Supplementary Note: Stepwise replacements in a nanobody modelled against an antiterminator Q family protein

The target is an antiterminator Q family protein from Aeromonadaceae, and the sequence used may be one domain of it. Proteins of this family are best known from phages, where they let RNA polymerase read through terminators.

Target sequence: MNVKHLLQNWGNWSRCRIGTEYPPVALGMVDAVRWSQNSLDLTFTDEIALAVDRSVAELKNFEGEGRNLHYLLKHYYVSCYSCRYLSEVYNCRPDRISRELARAEMWVAARLHSDPLVRVA

The site considered here is largely helical, with R17, W35, K60, R67, H70, Y71, K74, H75, S79, Y85, L86, V89 and Y90 on helices and I18, G19, T20, E21, Y22, P24, V30 and Y81 in loops. It is rich in aromatic and basic side chains, with E21 as an acidic exception.

The binder is a nanobody of 122 residues, numbered sequentially along the chain, which meets its target mainly through three variable loops (CDR1, CDR2 and CDR3).

Starting design: QVQLQESGGGSVQAGGSLTLSCAASGYPFSLFNAGWFRQAPGKENEGVAAISPSGGSTTYADSVKGRFTISRDNAKDTVYLRMNSLKPEDTAIYYCASGDIYLESPDDVDYWGQGTQVTVSS

Predicted complex (target, then binder):
């Protein structure tokens, strides 16, 4: 399972466990497909979810862009905001949002590489 | 650069009212929780109120429920704390906060303002 799929399941898991505020609904704020997905992959256990959650939390502690990347993952995967909307509120181009997401995803993937629980997910 | 700047502090008589404001800049404020914490002399920093990004969910410390109201205006990147029926024990430095807000865990707050003094005289 690639890191994007792990993070998608982590986002769904986060929304299901914790009452997440629905964002104000306007066209383009959220990715409607991702927002409507509430089911988890059958192999995505709570133990795997906690390992992903821990990796995302650890990103906040790295100097430089770590806190920004941490929140970008939460905005994208937990809140399901679209890249278009994120580029508007961060006042940048959508391709910059995509590049920073990829950077955060690679960091999480590298962190999870050494976790035996996640290798089977 | 993230900045949170409080205003509206001051002195007021017990039973009075005061409204604090906090202007945010340098980040997409509308996507983040916002809140207020306070620290009285010789006491630990304590959570007062928190508000979700849309304003649809609010949380208050028990000591201020029914007296204080948190609100936000995302068009102005501003969060407010309206304080009614003030008591001398409300005297503190009030801090604006943003990021992940847990009222019981001030050490987990990401972004802090500089603070504004509120003094309530008996």
């Amino acid at each position: 399972m690639n890191v994007k799929h792990l993070l998608q399941n982590w986002g769904n898991w986060s929304r299901c466990r914790i009452g997440t505020e629905y964002p104000p609904v306007a066209l383009g704020m959220v990715d409607a497909v991702r927002w409507s997905q509430n089911s988890l992959d059958l192999t995505f256990t709570d133990e795997i979810a906690l390992a992903v959650d821990r990796s995302v939390a650890e990103l906040k502690n790295f100097e430089g862009e770590g806190r920004n990347l941490h929140y970008l993952l939460k905005h994208y995967y937990v809140s399901c905001y679209s890249c278009r909307y994120l580029s508007e509120v961060y006042n940048c181009r959508p391709d910059r949002i995509s590049r920073e997401l990829a950077r955060a995803e690679m960091w999480v993937a590298a962190r999870l590489h050494s976790d035996p629980l996640v290798r089977v997910a | 650069q993230v900045q949170l700047q409080e205003s509206g502090g001051g002195s007021v008589q017990a039973g009075g009212s005061l409204t604090l404001s906090c202007a945010a800049s340098g980040y997409p404020f509308s996507l983040f929780n916002a809140g207020w914490f306070r620290q009285a002399p010789g006491k630990e920093n304590e959570g007062v109120a928190a508000i979700s990004p849309s304003g649809g969910s609010t949380t208050y410390a028990d000591s201020v429920k029914g007296r204080f109201t948190i609100s936000r205006d995302n068009a102005k990147d501003t969060v407010y704390l309206r304080m009614n029926s003030l008591k001398p024990e409300d005297t503190a430095i009030y801090y604006c906060a943003s990021g992940d807000i847990y009222l019981e865990s001030p050490d987990d707050v990401d972004y802090w303002g500089q603070g504004t003094q509120v003094t309530v005289s008996s």

The structures and binding outcomes below are all computed from predicted interfaces; none has been measured. The starting design has no confidently predicted pose. Each step applies its replacements to the parent sequence, meaning the best-ranked design so far.

1. The first step combines P28W in CDR1 with S54R in CDR2. The double variant ranks lower than the starting design, which remains the parent sequence. Neither the old residues nor the new ones have a confidently placed contact with the target, so the models offer no structural reason. The result says only that this pair, a bulky aromatic and a positive charge, does not help together.

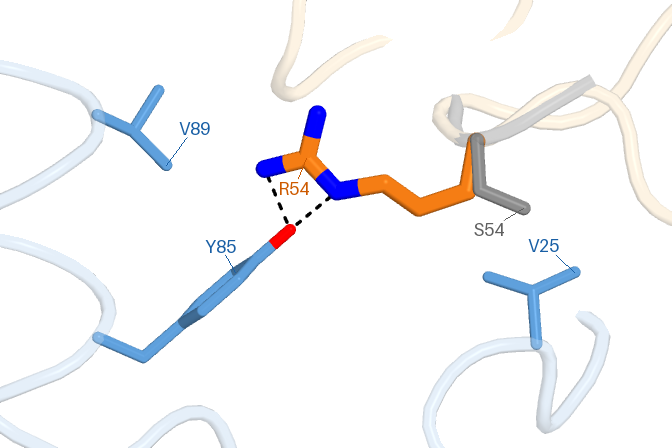
Close-up of S54R with the old binder laid onto the new pose, the old side chain in gray, the new one in orange and target residues V25, Y85 and V89 in blue. Only one of the repeated predictions is pictured each time, with dashes for its possible hydrogen bonds; some don't hold up in repeat predictions, and the text doesn't count them.

2. This step makes a single replacement in CDR1, S30R. It ranks higher, and R30 is carried forward in the new parent sequence. S30 has no confidently modelled contact, whereas R30 lightly touches the target's Y85 and V89. The longer side chain probably helps by reaching a surface that serine is too short to meet, though so light a contact may not be the whole explanation.

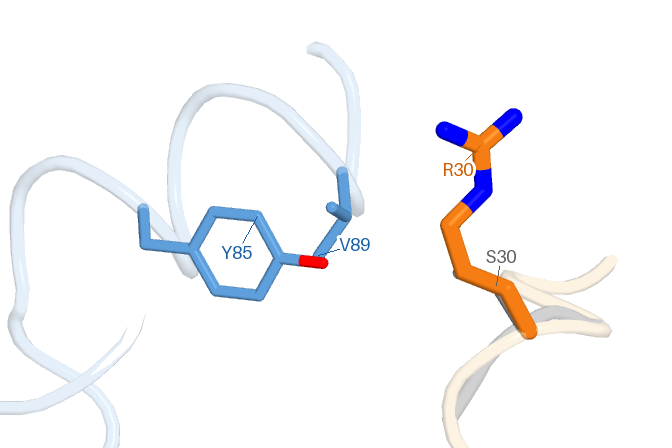
Close-up of S30R near target residues Y85 and V89.

3. Four replacements are made at once: S54Y and G56H in CDR2, D108E and D110E in CDR3. The variant is a poorer predicted binder, and the parent sequence stands. In the parent, D110 forms a salt bridge with the target's K60 and R67, and hydrogen bonds to and packs against Y71. S54, G56 and D108 make only slight contacts, with P23, E21 and K60 respectively. None of these is confidently placed in the variant. Glutamate keeps the negative charge but is longer, which may not suit the D110 pocket; the four effects cannot be separated.

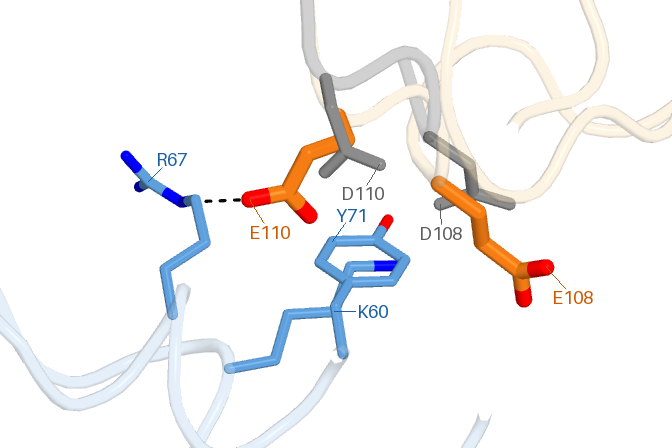
Close-up of D110E and D108E with target residues K60, R67 and Y71.

4. Two CDR2 replacements, S54M and S57A, leave the predicted ranking about where it was, and the parent sequence is retained. M54 packs against the target's P23 and P24, where S54 only grazes P23. In exchange, A57 loses the hydrogen bond that S57 makes to E21 and keeps a slight touch. A gain in nonpolar contact may be offsetting the loss of a polar one.

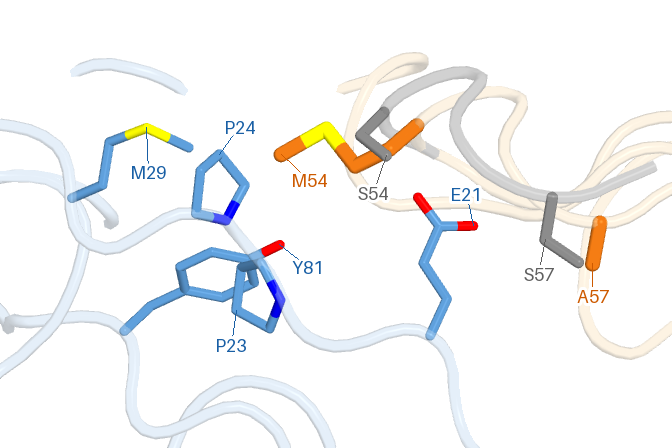
Close-up of S54M and S57A with target residues E21, P23, P24, M29 and Y81.

5. Neighbouring CDR1 residues change together here, as L31I and F32P. The predicted effect is strongly negative, and both replacements are dropped. L31 packs against the target's H75, Y81, Y85 and V89, while F32 packs against Y71 and H75; the variant has no confident placement for either position. Proline lacks the aromatic ring that F32 offers to Y71 and H75, a likely contributor, but the share due to L31I cannot be told from this pair.

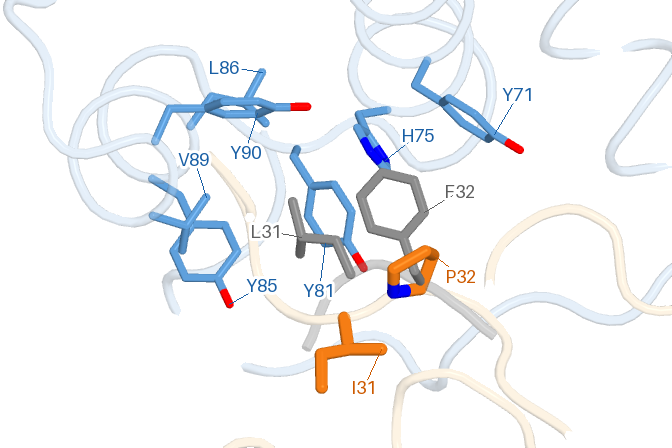
Close-up of L31I and F32P, the variant laid onto the earlier design's pose, with target residues including Y71, H75, Y81, Y85 and V89.

6. S54M is now tried alone. It ranks level with the parent sequence, which is kept. The modelled contacts do grow: M54 packs against the target's E21, P23, P24 and M29, and its backbone hydrogen bonds to E21, where S54 barely reaches P23. Methionine's larger nonpolar side chain suits the prolines, yet the extra contact brings no predicted gain by itself.

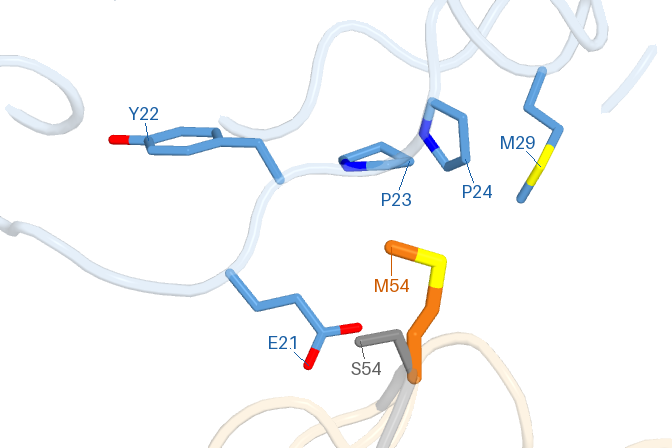
Close-up of S54M with target residues E21, Y22, P23, P24 and M29.

7. R30E in CDR1 is paired with S57R in CDR2. The predicted ranking is essentially unchanged, and neither replacement is adopted. E30 keeps the same light touch on the target's Y85 and V89 as R30. S57 hydrogen bonds to and packs against E21, while R57 moves to G19, packing there and hydrogen bonding to its backbone. D110 also gains a backbone hydrogen bond to R67. Position 30 may depend more on side-chain length than on charge, since arginine and glutamate make similar contacts, although the second replacement could mask a difference.

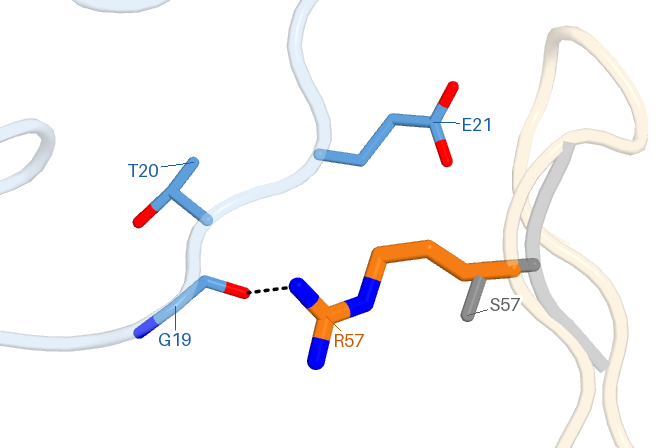
Close-up of S57R with target residues G19, T20 and E21.

8. The single CDR2 replacement S52Y makes no clear difference to the predicted ranking, so the parent sequence is unchanged. S52 both hydrogen bonds to and packs against the target's E21; Y52 keeps the packing without the hydrogen bond, and S57 no longer packs against E21. The larger aromatic ring seems to be tolerated here rather than rewarded.

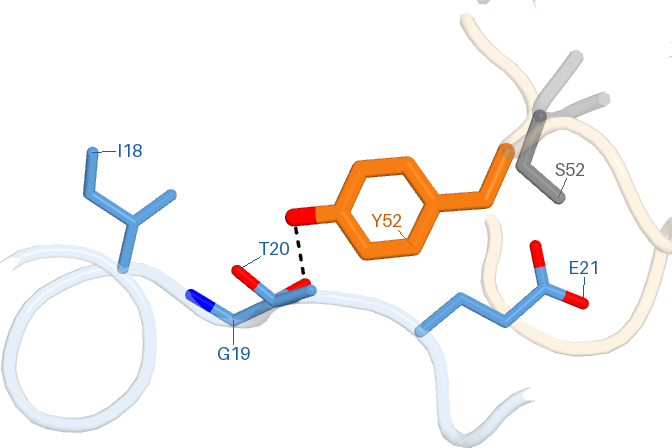
Close-up of S52Y with target residues I18, G19, T20 and E21.

9. F32I in CDR1 and D100E in CDR3 are made together. This variant ranks lower and is not carried forward. F32 packs against the target's Y71 and H75. D100 forms a salt bridge with K60 and K74, packs against Y71 and hydrogen bonds to it through its backbone. Neither new residue is confidently placed. Isoleucine is nonpolar but not aromatic, and glutamate is acidic but longer, so either change could be responsible.

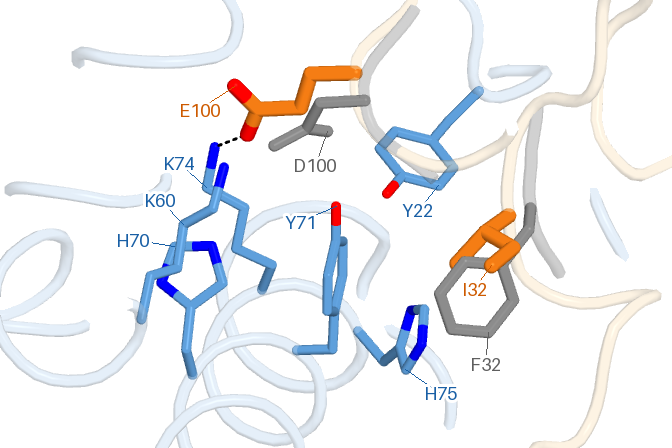
Close-up of D100E and F32I with target residues including K60, Y71, K74 and H75.

10. D100R reverses the charge at one CDR3 position, with nothing else altered. It ranks far lower, and D100 is retained. The parent's aspartate forms a salt bridge with the target's K60 and K74 and also contacts Y71, whereas R100 has no confidently modelled contacts. A positive side chain facing two lysines would be expected to meet repulsion instead of attraction, which probably accounts for much of the predicted loss.

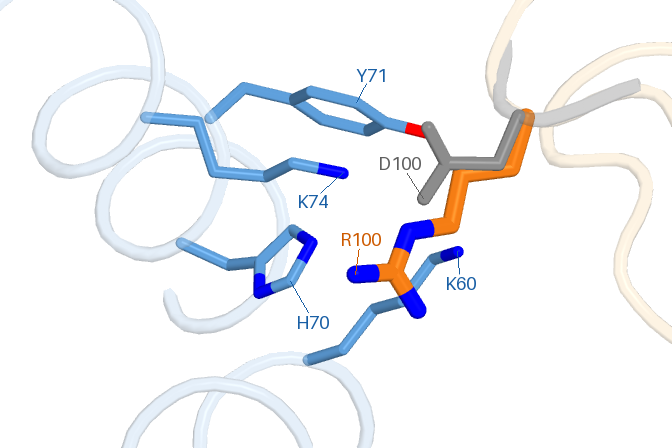
Close-up of D100R, the variant laid onto the earlier design's pose, with target residues K60, H70, Y71 and K74.

11. Another single CDR3 replacement, Y111L, is a poorer predicted binder than the parent sequence, which therefore stays. Y111 packs against the target's R67, and L111 has no confidently predicted contact. Leucine is smaller than tyrosine and may fill this space less well, but one lost contact is a modest basis for explaining the result.

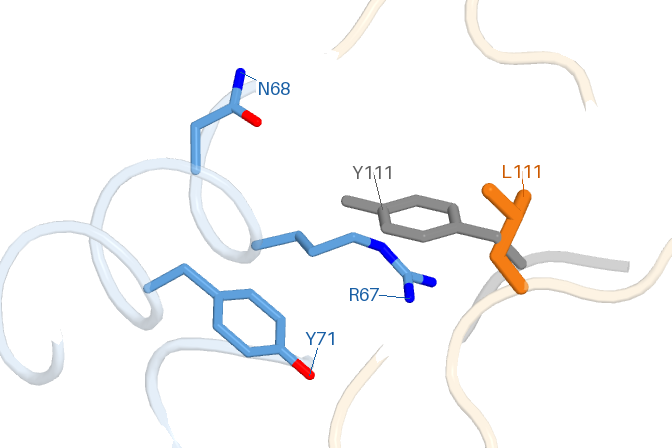
Close-up of Y111L with target residues R67, N68 and Y71.

12. R30S returns position 30 to its starting residue, while P53G changes CDR2. The pair is predicted to diminish binding, and both replacements are set aside. R30 lightly touches the target's Y85 and V89, a contact not confidently seen with the shorter S30. P53 has no steady target contact to lose. The fall agrees with the earlier gain from S30R, but glycine's added flexibility could also contribute.

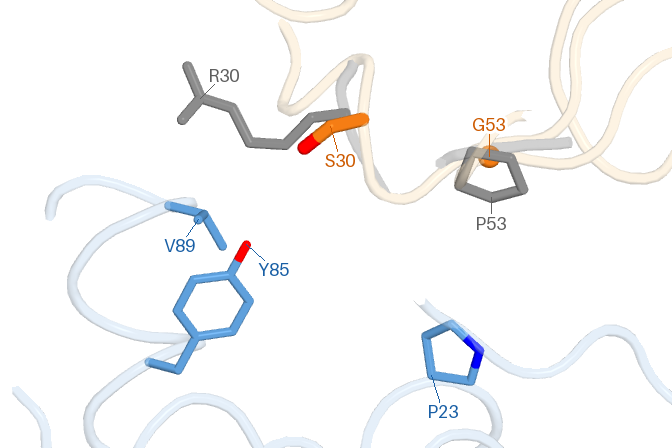
Close-up of R30S and P53G with target residues P23, Y85 and V89.

13. P28L in CDR1 is combined with S52K in CDR2. The predicted effect is negative, and the parent sequence holds its place. P28 packs against the target's V89 and Y90, and S52 hydrogen bonds to and packs against E21; neither set of contacts is confidently recovered. Lysine's positive charge might have been expected to suit the acidic E21, so charge matching there does not rescue the pair. The contacts do not show which replacement matters more.

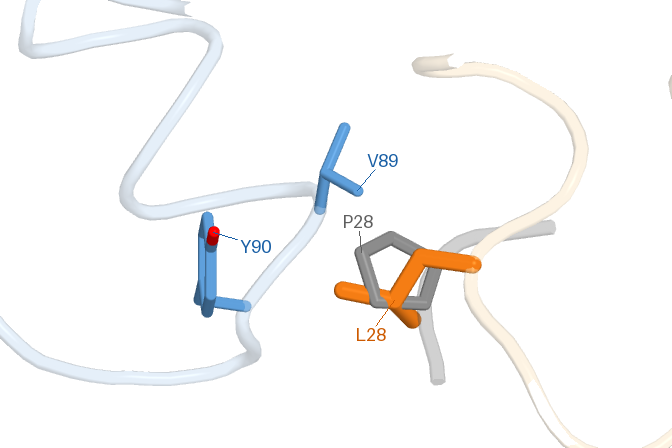
Close-up of P28L with target residues V89 and Y90.

14. Two CDR1 replacements, P28W and L31Q, give a variant that ranks far below the parent sequence, and neither is kept. P28 packs against the target's V89 and Y90, while L31 packs against H75, Y81, Y85 and V89. Both positions lose their confident placement. Putting a polar glutamine where a nonpolar side chain meets this largely aromatic surface is a plausible cause, though the bulk of W28 may also count.

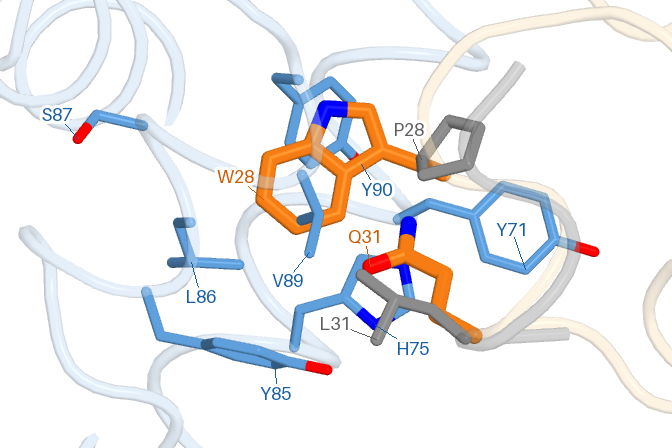
Close-up of L31Q and P28W, the variant laid onto the earlier design's pose, with target residues including H75, Y85, V89 and Y90.

15. L31Y in CDR1 accompanies G99S in CDR3. The pair is a much poorer predicted binder, and the parent sequence is unaltered. L31's packing against the target's H75, Y81, Y85 and V89 is not confidently reproduced by Y31, nor is G99's slight touch on Y71 by S99. Tyrosine is bulkier than leucine and carries a polar hydroxyl, so it may fit this nonpolar contact poorly; any part played by G99S remains unresolved.

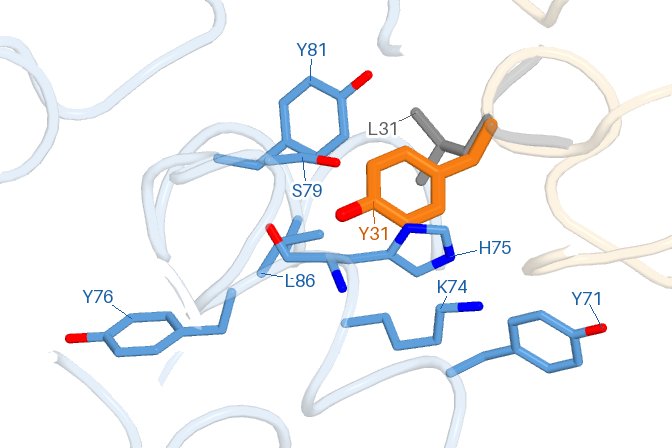
Close-up of L31Y, the variant laid onto the earlier design's pose, with target residues including Y71, H75, S79 and Y81.

16. Four replacements are combined: L31I in CDR1, P53S and S54M in CDR2, and D108E in CDR3. The variant ranks far higher, and all four enter the new parent sequence. I31 packs against the target's H75, Y81, V89 and Y90, with a backbone hydrogen bond to H75. S53 hydrogen bonds to Y81, M54 packs against P23, V30, S79 and Y81, and the backbone of E108 hydrogen bonds to K60. Elsewhere, D100 gains a hydrogen bond to H70 and Y102 one to K74, while S57 stops packing against E21. Added nonpolar and polar contacts probably act together, and no single replacement can claim the gain.

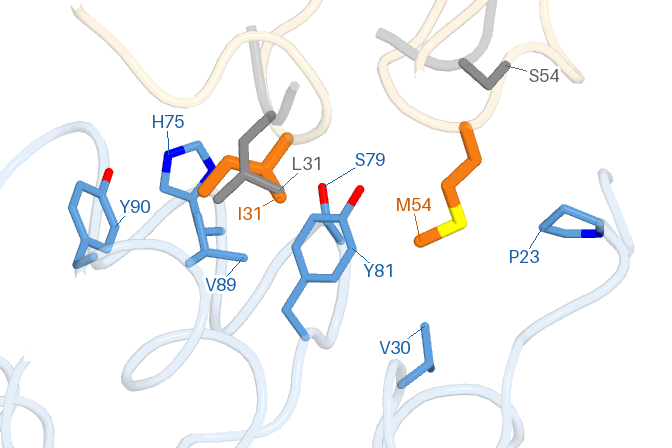
Close-up of L31I and S54M with target residues P23, V30, H75, S79, Y81, V89 and Y90.

17. M54Y in CDR2 and Y111F in CDR3 are tested on this new parent sequence. Together they rank lower, and M54 and Y111 remain. Y54 packs against the target's P23, P24 and M29, giving up M54's contacts with V30, S79 and Y81. F111 packs against R67 and Y71, more than Y111's light touch on R67. I31 gains packing on Y85 and S52 on E21, but I31 loses its backbone hydrogen bond to H75 and its packing on Y90, and S53 loses its hydrogen bond to Y81. The lost polar contacts may outweigh the added packing.

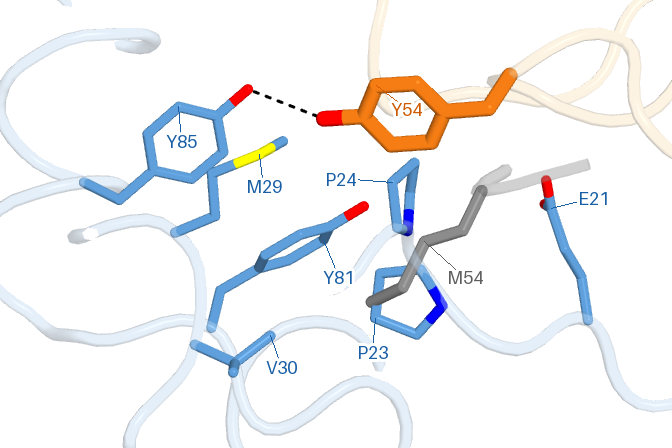
Close-up of M54Y with target residues including P23, P24, M29, V30 and Y81.

18. Two CDR3 replacements, I101V and Y111M, are made together. The variant is a better predicted binder, and both are carried forward. Position 101 has no steady target contact before or after. M111 lightly touches the target's R67 and Y71, where Y111 touches only R67, and S57 gains a hydrogen bond to the backbone of I18. These changes are small and do not clearly explain the improvement, nor do they show which replacement drives it.

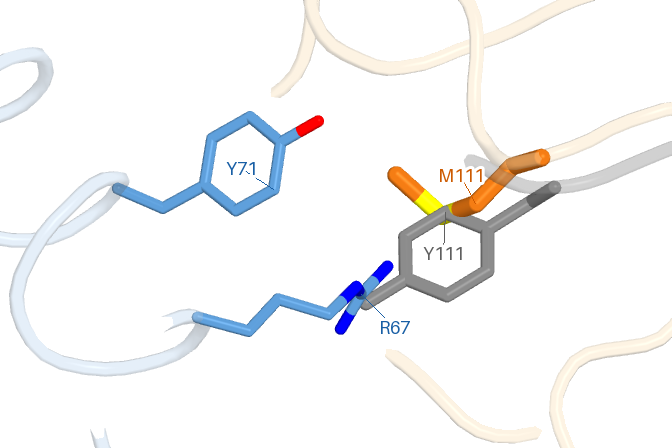
Close-up of Y111M with target residues R67 and Y71.

The last variant is the best-ranked design overall, far above the starting design in the predictions. It differs from the start by S30R, L31I, P53S, S54M, I101V, D108E and Y111M.

Final design: QVQLQESGGGSVQAGGSLTLSCAASGYPFRIFNAGWFRQAPGKENEGVAAISSMGGSTTYADSVKGRFTISRDNAKDTVYLRMNSLKPEDTAIYYCASGDVYLESPDEVDMWGQGTQVTVSS

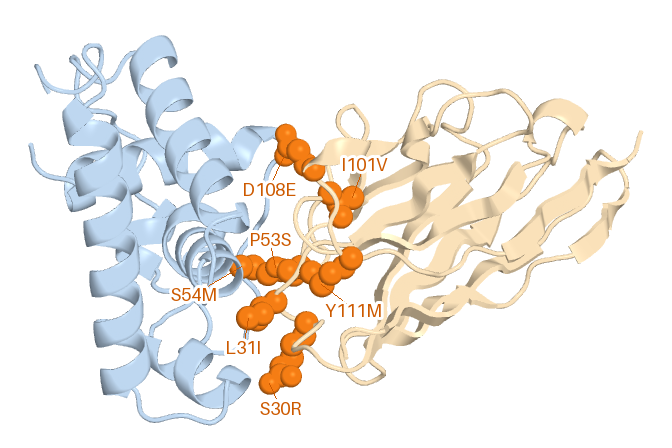
The whole final complex, with the target in pale blue, the binder in pale orange and the side chains that differ from the start shown as orange spheres.

Taken together, the predictions favor a binder that answers this target's basic and aromatic surface with acidic and nonpolar side chains. In CDR3, D100 faces K60 and K74, and D110 faces K60 and R67. Reversing the charge at 100 is strongly disfavored; aspartate is the safer choice at both positions, though glutamate was tried only alongside other changes. At 108, glutamate appears in both a losing and a winning combination, so it is acceptable in the right context.

In CDR1, position 31 favors a branched nonpolar residue, leucine or isoleucine, against H75, Y81 and V89, while glutamine and tyrosine fared badly in pairs. F32 supplies an aromatic ring to Y71 and H75, and P28 packs against V89 and Y90; their replacements lost in every combination tried. Position 30 favors a side chain long enough to reach Y85.

CDR2 is more forgiving. Serine at 52 and 57 offers small polar contacts near E21 and I18, but several substitutes rank about equally. Methionine at 54 is neutral alone and appears in the best designs, whereas arginine and tyrosine there came only in losing combinations. Position 111 depends on context: leucine lost to tyrosine in an earlier parent sequence, yet methionine, paired with I101V, ranked higher in a later one. The clearest things to avoid are positive charge opposite the lysines and polar or poorly fitting side chains at position 31.